# Redesigning a minibinder against a bacterial thioredoxin-like protein

The target was a bacterial thioredoxin-like fold domain-containing protein.

Target sequence: MQPWLHHGFLNLSEDLSEAHAQGKRLMIIWEQRGCPYCKRLHDVNLRLPRVVDTIKNDFMVVQLNLWGDREVTDFDGEVLKEKDLANKWRVMFTPTLQFFPSTLKEMNGQAGGEGEVVRIPGYFKPFHFYFLLRYAATKGYEAEPSFQRWLSGVGNKLDALGVEYDLYADELPENLPPDL

Starting binder sequence: MRKLIKPEDIKAVLEENFSEIMKKLTDEEIDRIVEKVYKKVKKYGLDEEDALMELIYFIDETLRSQ

A model of the two together, with the target as the first chain:
């Protein structure tokens, strides 16, 4: 278990408010026991210093279990077991990443499945994963709702800077600009 | 792992891994998913594991937009 995971009563509105007060964004990771790609996420992506530093600086991370029995209070106030919340939000794969607006006002009383700003099912390799974190943290989705197009823009900037990268490598380029 | 040379190879990966989920998709949706993943396979030289992750992404997107 990663030491930076949020531990609390699983009231997601309170968690989002606490994240906001710390200058961070709420992020949910859906996992389950025996999930090979969840293991890959932890063994590869979450061992990269740049990824971990970004998570620690910009996010409060809540880990939920696709088949779990802990009670979670949804943003609309409904209390459900983890597995029933997954069904309500139509979370079908693990890992699945969800990102939310900065404030409860922006959630507008919606359940998490409706109020989320970004959802990524499945395992993303380090380049995609790192820039997904940046996309959410910088609110890139406001100007460009397609992560794929937004990421193409990142690639164009890296090309212009002469930074070589591999979209599917298990590592990030060493000379990746910090503010990109 | 199989070589992903043609769209039928992508469809085979889909059928082998997601046969129950395919029942929730129309033939048109399946063809569209296969086409999107095949374009990435050709552009980036994806192996079967990477193609599987792309399939998950587009399946989820399609099911949630129904």
């Amino acid at each position: 278990m990663q030491p930076w995971l949020h531990h609390g009563f699983l009231n997601l509105s309170e968690d989002l408010s606490e994240a906001h007060a710390q200058g961070k964004r709420l992020m949910i990771i859906w996992e389950q026991r025996g999930c090979p790609y969840c293991k890959r996420l932890h063994d590869v992506n979450l061992r990269l210093p740049r990824v971990v530093d970004t998570i620690k600086n910009d996010f409060m991370v809540v880990q939920l279990n696709l088949w779990g029995d802990r009670e979670v209070t949804d943003f609309d106030g409904e209390v459900l077991k983890e597995k029933d919340l997954a069904n309500k939000w139509r979370v079908m794969f693990t890992p699945t990443l969800q990102f939310f607006p900065s404030t409860l006002k922006e959630m507008n009383g919606q359940a998490g499945g409706e109020g989320e700003v970004v959802r990524i099912p499945g395992y993303f390799k380090p380049f995609h994963f790192y820039f997904l974190l940046r996309y959410a943290a910088t609110k890139g989705y406001e100007a460009e709702p397609s992560f794929q197009r937004w990421l193409s823009g990142v690639g164009n900037k890296l090309d212009a800077l002469g930074v070589e990268y591999d979209l599917y490598a298990d590592e990030l380029p060493e000379n990746l600009p910090p503010d990109l | 792992m199989r070589k992903l040379i043609k769209p039928e190879d992508i469809k085979a990966v889909l059928e082998e891994n997601f046969s129950e989920i395919m029942k929730k998709l129309t033939d048109e949706e399946i063809d569209r998913i296969v086409e999107k993943v095949y374009k990435k396979v050709k552009k980036y030289g994806l192996d079967e594991e990477d193609a599987l992750m792309e399939l998950i992404y587009f399946i989820d997107e399609t099911l949630r937009s129904q």

All structures and outcomes here were computed, so they describe predicted interface quality without experimental support.

## Variant 1: K40E, L46F, D50P

Applied to the starting binder, the first template, K40E, L46F and D50P were predicted to be severely damaging. The original Lys40 hydrogen-bonded to target Gln148, Leu46 rested on target Tyr168, and Asp50 formed a salt bridge with target Lys125. No reliable complex emerged, leaving the cause uncertain, although proline cannot pair charges and can distort a helix.

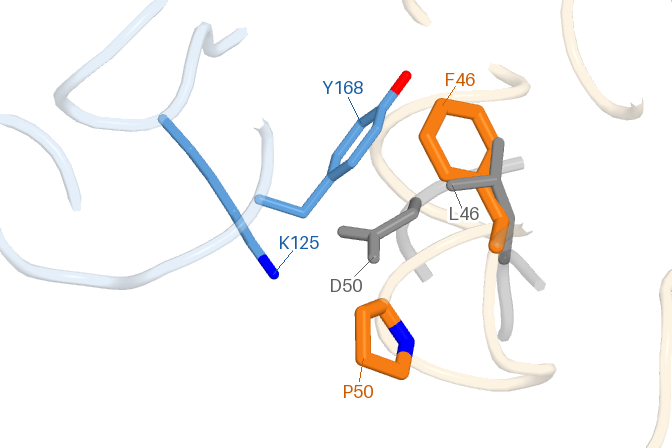
D50P and L46F overlaid on the template's pose near target Lys125 and Tyr168, with old side chains gray, new ones orange and target residues blue. Throughout, dashed lines are the polar contacts of just the one model drawn; the text counts only contacts that most of the models share.

## Variant 2: E54N, D60E

E54N with D60E was predicted to be damaging. In binder helix 3, the shorter Asn54 lost the hydrogen bond to target Tyr168. Glu60 left target Phe93 and formed a salt bridge with target Arg119, apparently too little compensation. The template stood.

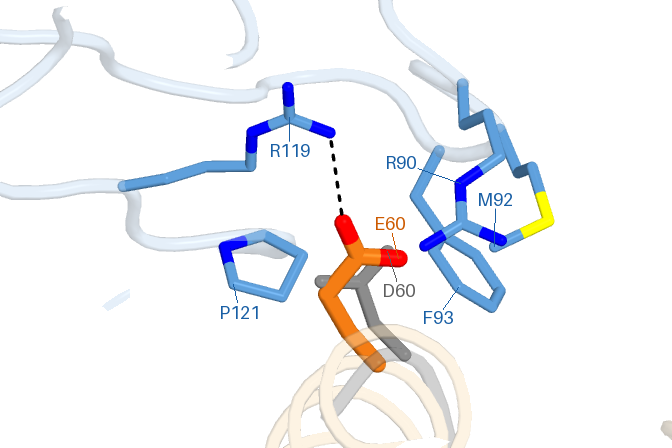
D60E beside target Phe93, Arg119 and Pro121.

## Variant 3: I56L, R64Q

The swaps I56L and R64Q were predicted to be advantageous and entered the template. Leu56 kept contact with target Phe93 and Pro121 and added Gly122. Binder Arg64 had paired with target Glu116 but lay near the positive target Arg119; Gln64 instead hydrogen-bonded to the backbone of target Arg90. Relief of repulsion may have helped, though neither swap was tested alone.

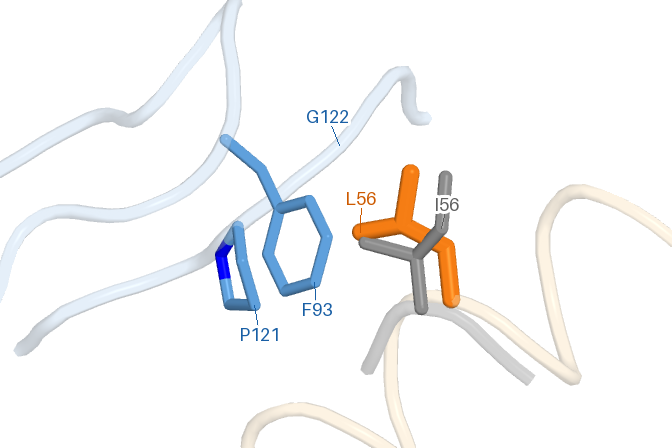
I56L against target Phe93, Pro121 and Gly122.

## Variant 4: K40E, M53Y, Q64E

Combining K40E, M53Y and Q64E was predicted to be highly damaging. Binder Met53 had nestled against target Tyr37 and Tyr123, where a rigid ring might not fit, while Glu64 lacked glutamine's ability to donate a side-chain hydrogen bond. Lys40 had only grazed the target in this template. Without a dependable pose, these explanations remained tentative.

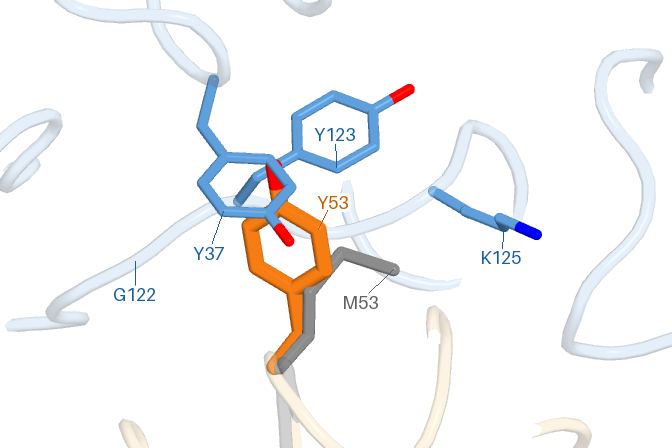
M53Y superimposed on the template's pose near target Tyr37 and Tyr123.

## Variant 5: L46W, D60Y

L46W and D60Y were predicted to do severe damage. The binder's loop residue Leu46 had touched target Tyr168, and Asp60 had lain against target Phe93 and Pro121. Large aromatic rings may have crowded either site, but the variant could not be placed reliably.

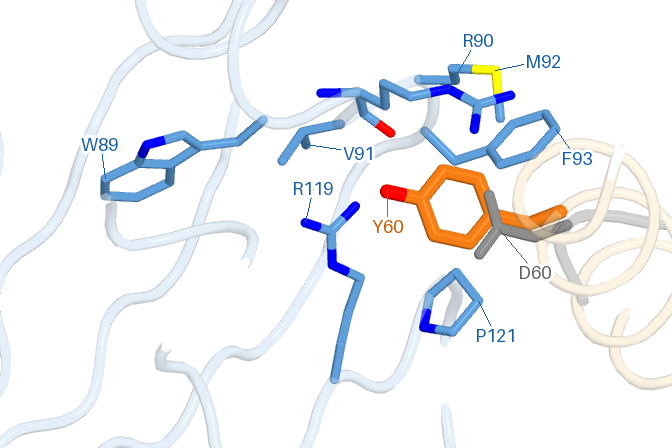
D60Y overlaid on the template's pose among target Phe93, Arg119 and Pro121.

## Variant 6: E49I, Q64I

For E49I with Q64I, the predicted effect was strongly damaging, and no convincing complex formed. Isoleucine's hydrocarbon side chain could replace neither the salt bridge from Glu49 to target Arg40 nor the hydrogen bond from Gln64 to target Arg90, a plausible reason.

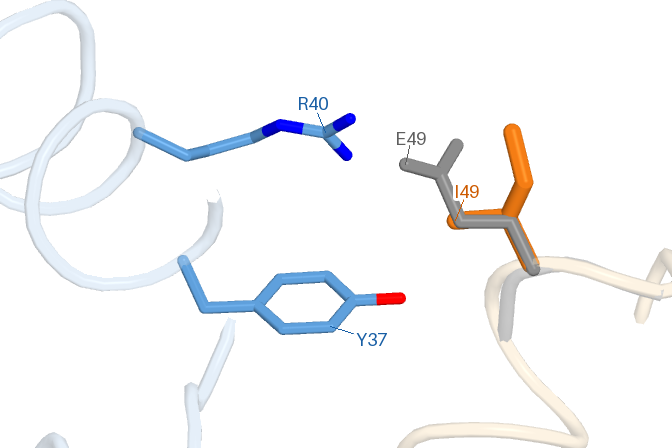
E49I laid onto the template's pose beside target Tyr37 and Arg40.

## Variant 7: L46Q, E49D

Together, L46Q and E49D were predicted to be damaging. Gln46 added a hydrogen bond to target Tyr168, but binder Glu54 lost its own. Asp49 kept the negative charge yet lost the salt bridge to target Arg40, suggesting that reach mattered. Packing against target Gly122 and Phe124 also disappeared.

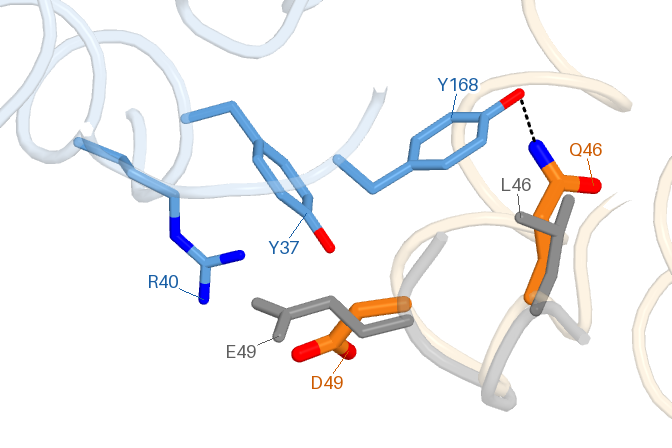
E49D and L46Q with target Tyr37, Arg40 and Tyr168.

## Variant 8: I5D, E54W, L56I

I5D, E54W and L56I were predicted to be advantageous, and all three were carried forward. Like the glutamate before it, Trp54 hydrogen-bonded to target Tyr168, but its broad indole ring also met target Phe124, His128 and Gln148. Binder Met53 shifted from target Tyr37 toward Phe124 and Tyr168, and binder Glu49 gained a salt bridge to target Lys125.

Position 5 made no lasting contact, and restoring Ile56 left its partners unchanged. Tryptophan was therefore the likeliest contributor, although its effect was not isolated.

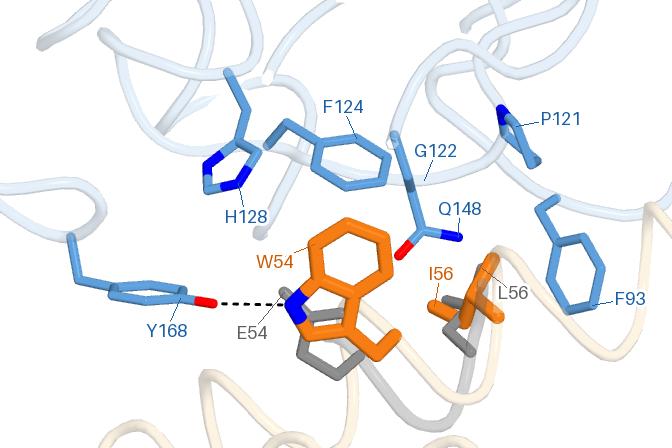
L56I and E54W among target Phe93, Pro121, Phe124, His128, Gln148 and Tyr168.

## Variant 9: D5E, W54E, Q64R, Q66R

The set D5E, W54E, Q64R and Q66R was predicted to be very damaging. Glu54 retained the hydrogen bond to target Tyr168 but surrendered all of tryptophan's packing. Arg64 exchanged the bond to target Arg90 for a salt bridge with Glu116, again approaching the like-charged target Arg119. Binder positions 5 and 66 had little or no contact, so the two reversions probably mattered more.

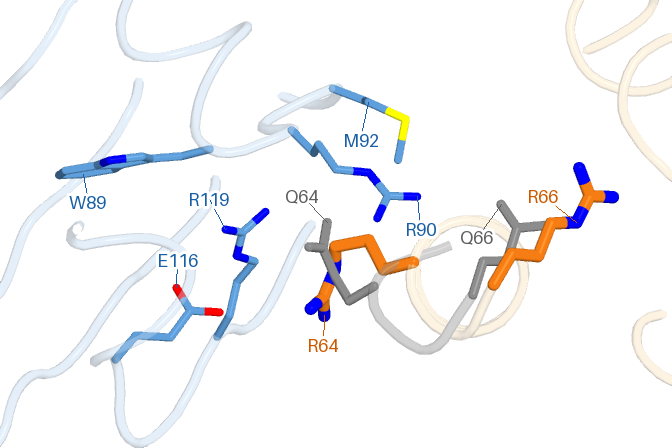
Q64R and Q66R near target Arg90, Glu116 and Arg119.

## Variant 10: M1S, F18L, L52R, Y57F

M1S, F18L, L52R and Y57F gave a predicted advantage, and this variant became the template. Arg52 lay against target Tyr37, which leucine had only brushed; arginine's long chain and flat charged tip often suit aromatic rings. Phe57 kept tyrosine's contacts with target Pro121 and Phe124, suggesting the hydroxyl was dispensable.

In binder helix 1, Leu18 largely withdrew from target Phe93, while Ile21 gained target Met92. Position 1 stayed off the interface. No single swap could be credited.

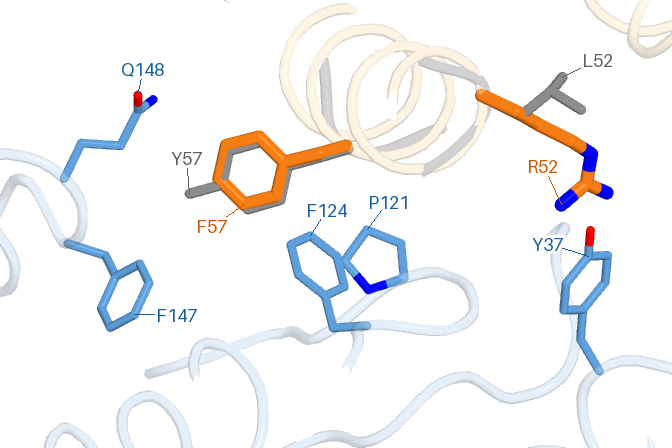
Y57F and L52R with target Tyr37, Pro121 and Phe124.

## Variant 11: R52M, W54S, D60M

Heavy damage was predicted for R52M, W54S and D60M, with no trustworthy pose. In the template, Arg52 touched target Tyr37, Trp54 covered the patch around target Phe124, and Asp60 now paired with target Arg119. Removing the large ring and both charges probably undermined several attachment points at once.

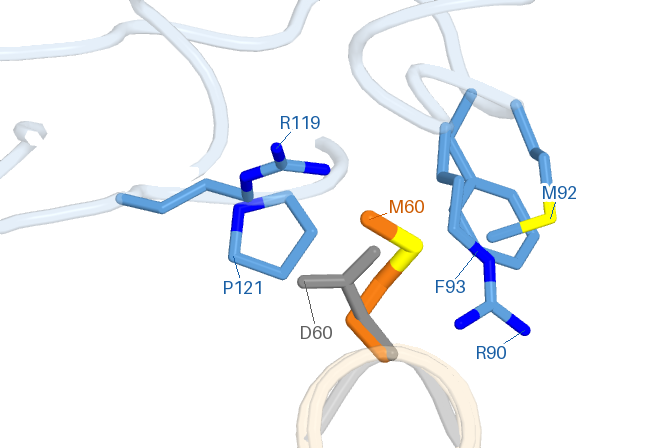
D60M superimposed on the template's pose near target Phe93, Arg119 and Pro121.

## Variant 12: F57I, Q64W

F57I plus Q64W was predicted to be severely damaging. Ile57 held target Phe124 but lost Pro121, and Trp64 leaned on target Arg90 and Met92 without glutamine's hydrogen bond. Binder Lys40, Tyr44 and Trp54 lost contact with target Gln148, Leu167 and Phe124, respectively, suggesting a wider disturbance.

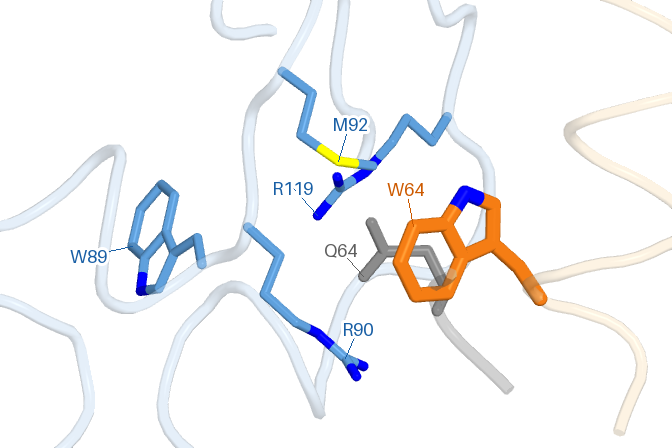
Q64W beside target Arg90, Met92 and Arg119.

## Variant 13: K40S, I56F

The prediction for K40S and I56F was strongly damaging. In binder helix 2, the short Ser40 lost lysine's hydrogen bond to target Gln148. Phe56 stayed on target Phe93 but traded Pro121 for Gly122, perhaps because its ring fitted differently. A new hydrogen bond from binder Arg52 to target Tyr37 did not rescue the variant.

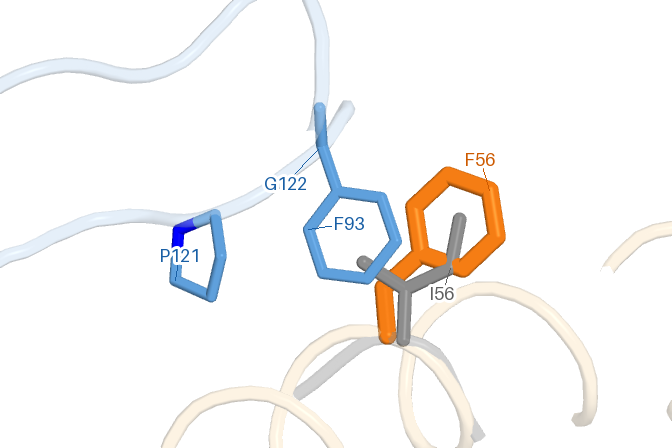
I56F against target Phe93, Pro121 and Gly122.

## Variant 14: K24E, R52L, D60E

K24E, R52L and D60E were predicted to be damaging. Glu24 gained a salt bridge to target Arg90, but binder Gln64 lost its bond to that residue's backbone. Leu52 scarcely reached target Tyr37, and Glu60 kept target Arg119 while leaving Phe93. The added charge pair apparently did not cover these losses.

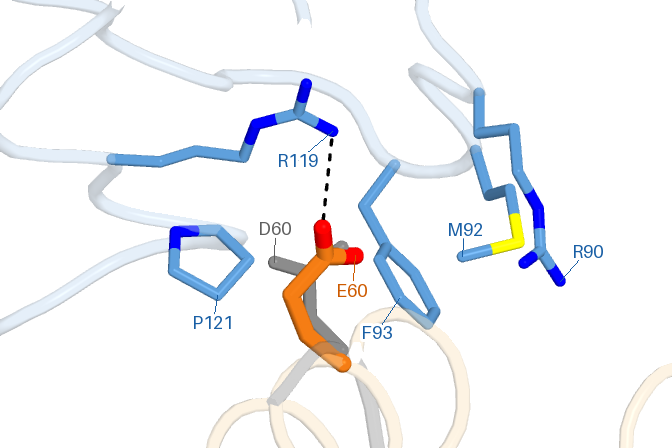
D60E among target Arg90, Phe93, Arg119 and Pro121.

## Variant 15: D50F, L63M

Introducing D50F and L63M was predicted to be highly damaging. Met63 reproduced leucine's contacts with target Arg90 and Met92. Phe50 touched target Lys125, His128, Leu167 and Tyr168 but forfeited aspartate's salt bridge. Meanwhile, binder Tyr44, Leu46 and Met53 all lost target Tyr168, as though the new ring had displaced its neighbors.

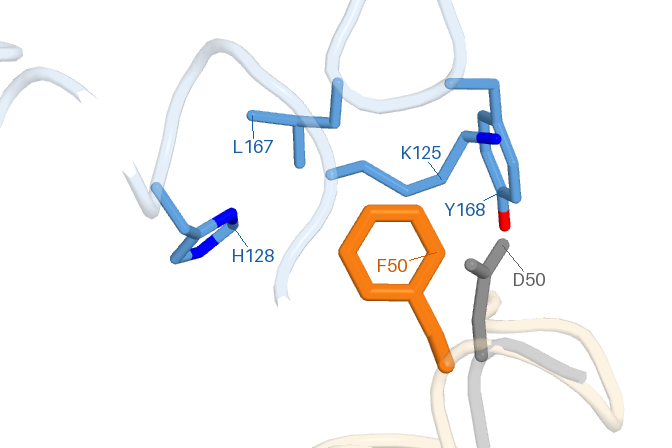
D50F with target Lys125, His128, Leu167 and Tyr168.

## Variant 16: D50P, F58L

D50P and F58L had a damaging predicted effect. Pro50 still touched target Tyr168 but could not pair with Lys125. Leu58 lost a marginal contact with target Gln148, and binder Ile59 left target Phe93. As with phenylalanine at position 50, the missing charge was a plausible cause.

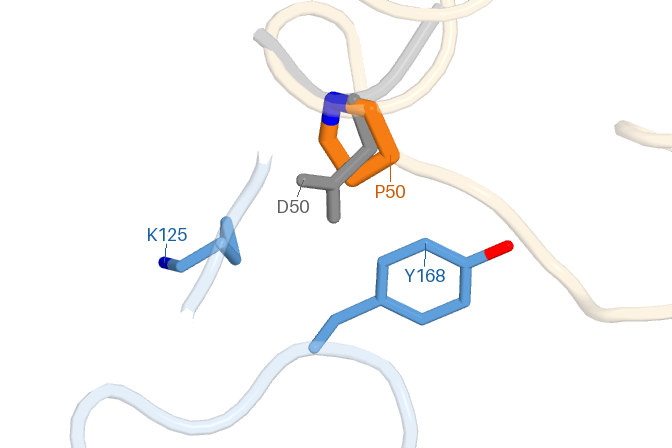
D50P beside target Lys125 and Tyr168.

## Variant 17: D60E, Q64N

The pair D60E and Q64N was predicted to be damaging. Glu60 again kept the salt bridge to target Arg119 and lost Phe93. The shorter Asn64 hydrogen-bonded to target Arg90, though no longer to its backbone, and stopped touching Arg119. Both swaps preserved the functional group, pointing to side-chain length.

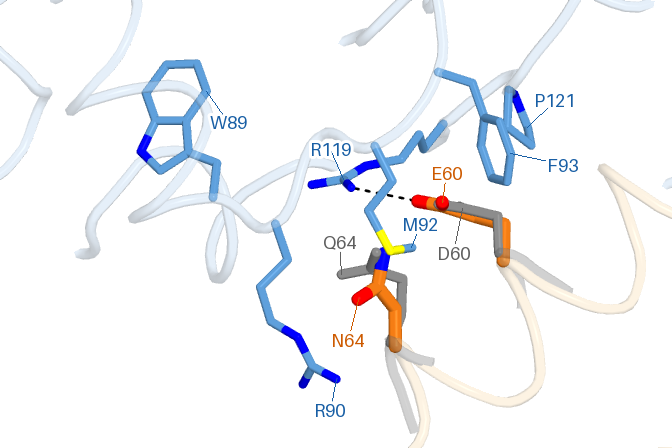
D60E and Q64N near target Arg90, Phe93 and Arg119.

## Variant 18: L18K, L46M

L18K with L46M was predicted to be damaging. Lys18 lost leucine's faint contact with target Phe93, while Met46 remained on target Tyr168. Binder Ile21, Tyr44 and Arg52 parted from target Met92, Tyr168 and Tyr37, respectively, losses that the local contacts did not explain.

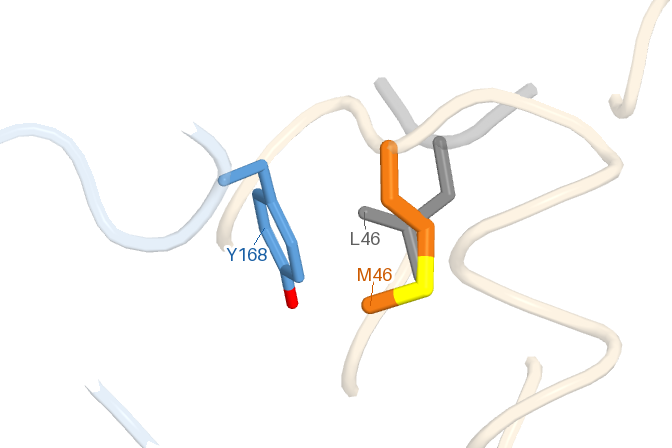
L46M against target Tyr168.

## The final design

Variant 10 was the best design, with a confidently modelled interface predicted to be far better than the starting one. It carried M1S, I5D, F18L, L52R, E54W, Y57F and R64Q.

Final binder sequence: SRKLDKPEDIKAVLEENLSEIMKKLTDEEIDRIVEKVYKKVKKYGLDEEDARMWLIFFIDETLQSQ

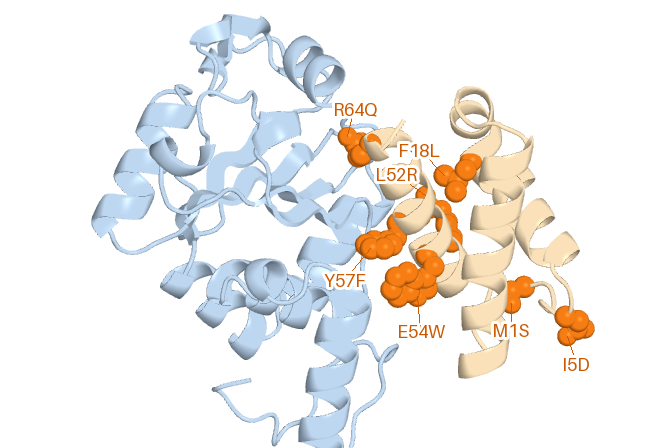
The final complex, with the target pale blue, the binder pale orange and side chains that differ from the start as orange spheres.

## What the target wants from a binder

The predictions favored an interface carried mainly by binder helix 3, although grouped swaps made each positional preference an inference. Its center was hydrophobic: Trp54 against target Phe124, His128 and Gln148, flexible Met53 beside it, isoleucine or leucine at 56 against target Phe93 and Pro121, and an aromatic ring at 57 spanning target Pro121 and Phe124.

Around this core, the favored binder side chains matched both chemistry and reach: Glu49 for target Arg40, Asp50 for target Lys125, Arg52 for target Tyr37, Asp60 for target Phe93 and Arg119, and neutral Gln64 for the backbone of target Arg90. Outside that helix, Lys40 bonded to target Gln148, Tyr44 and Leu46 covered target Tyr168, and Ile21 met target Met92 and Phe93.

The predictions disfavored variants that removed the acids at binder positions 49 or 50, lengthened Asp60, shortened Glu49 or Gln64, or placed bulky rings at 46, 50, 53, 56, 60 or 64.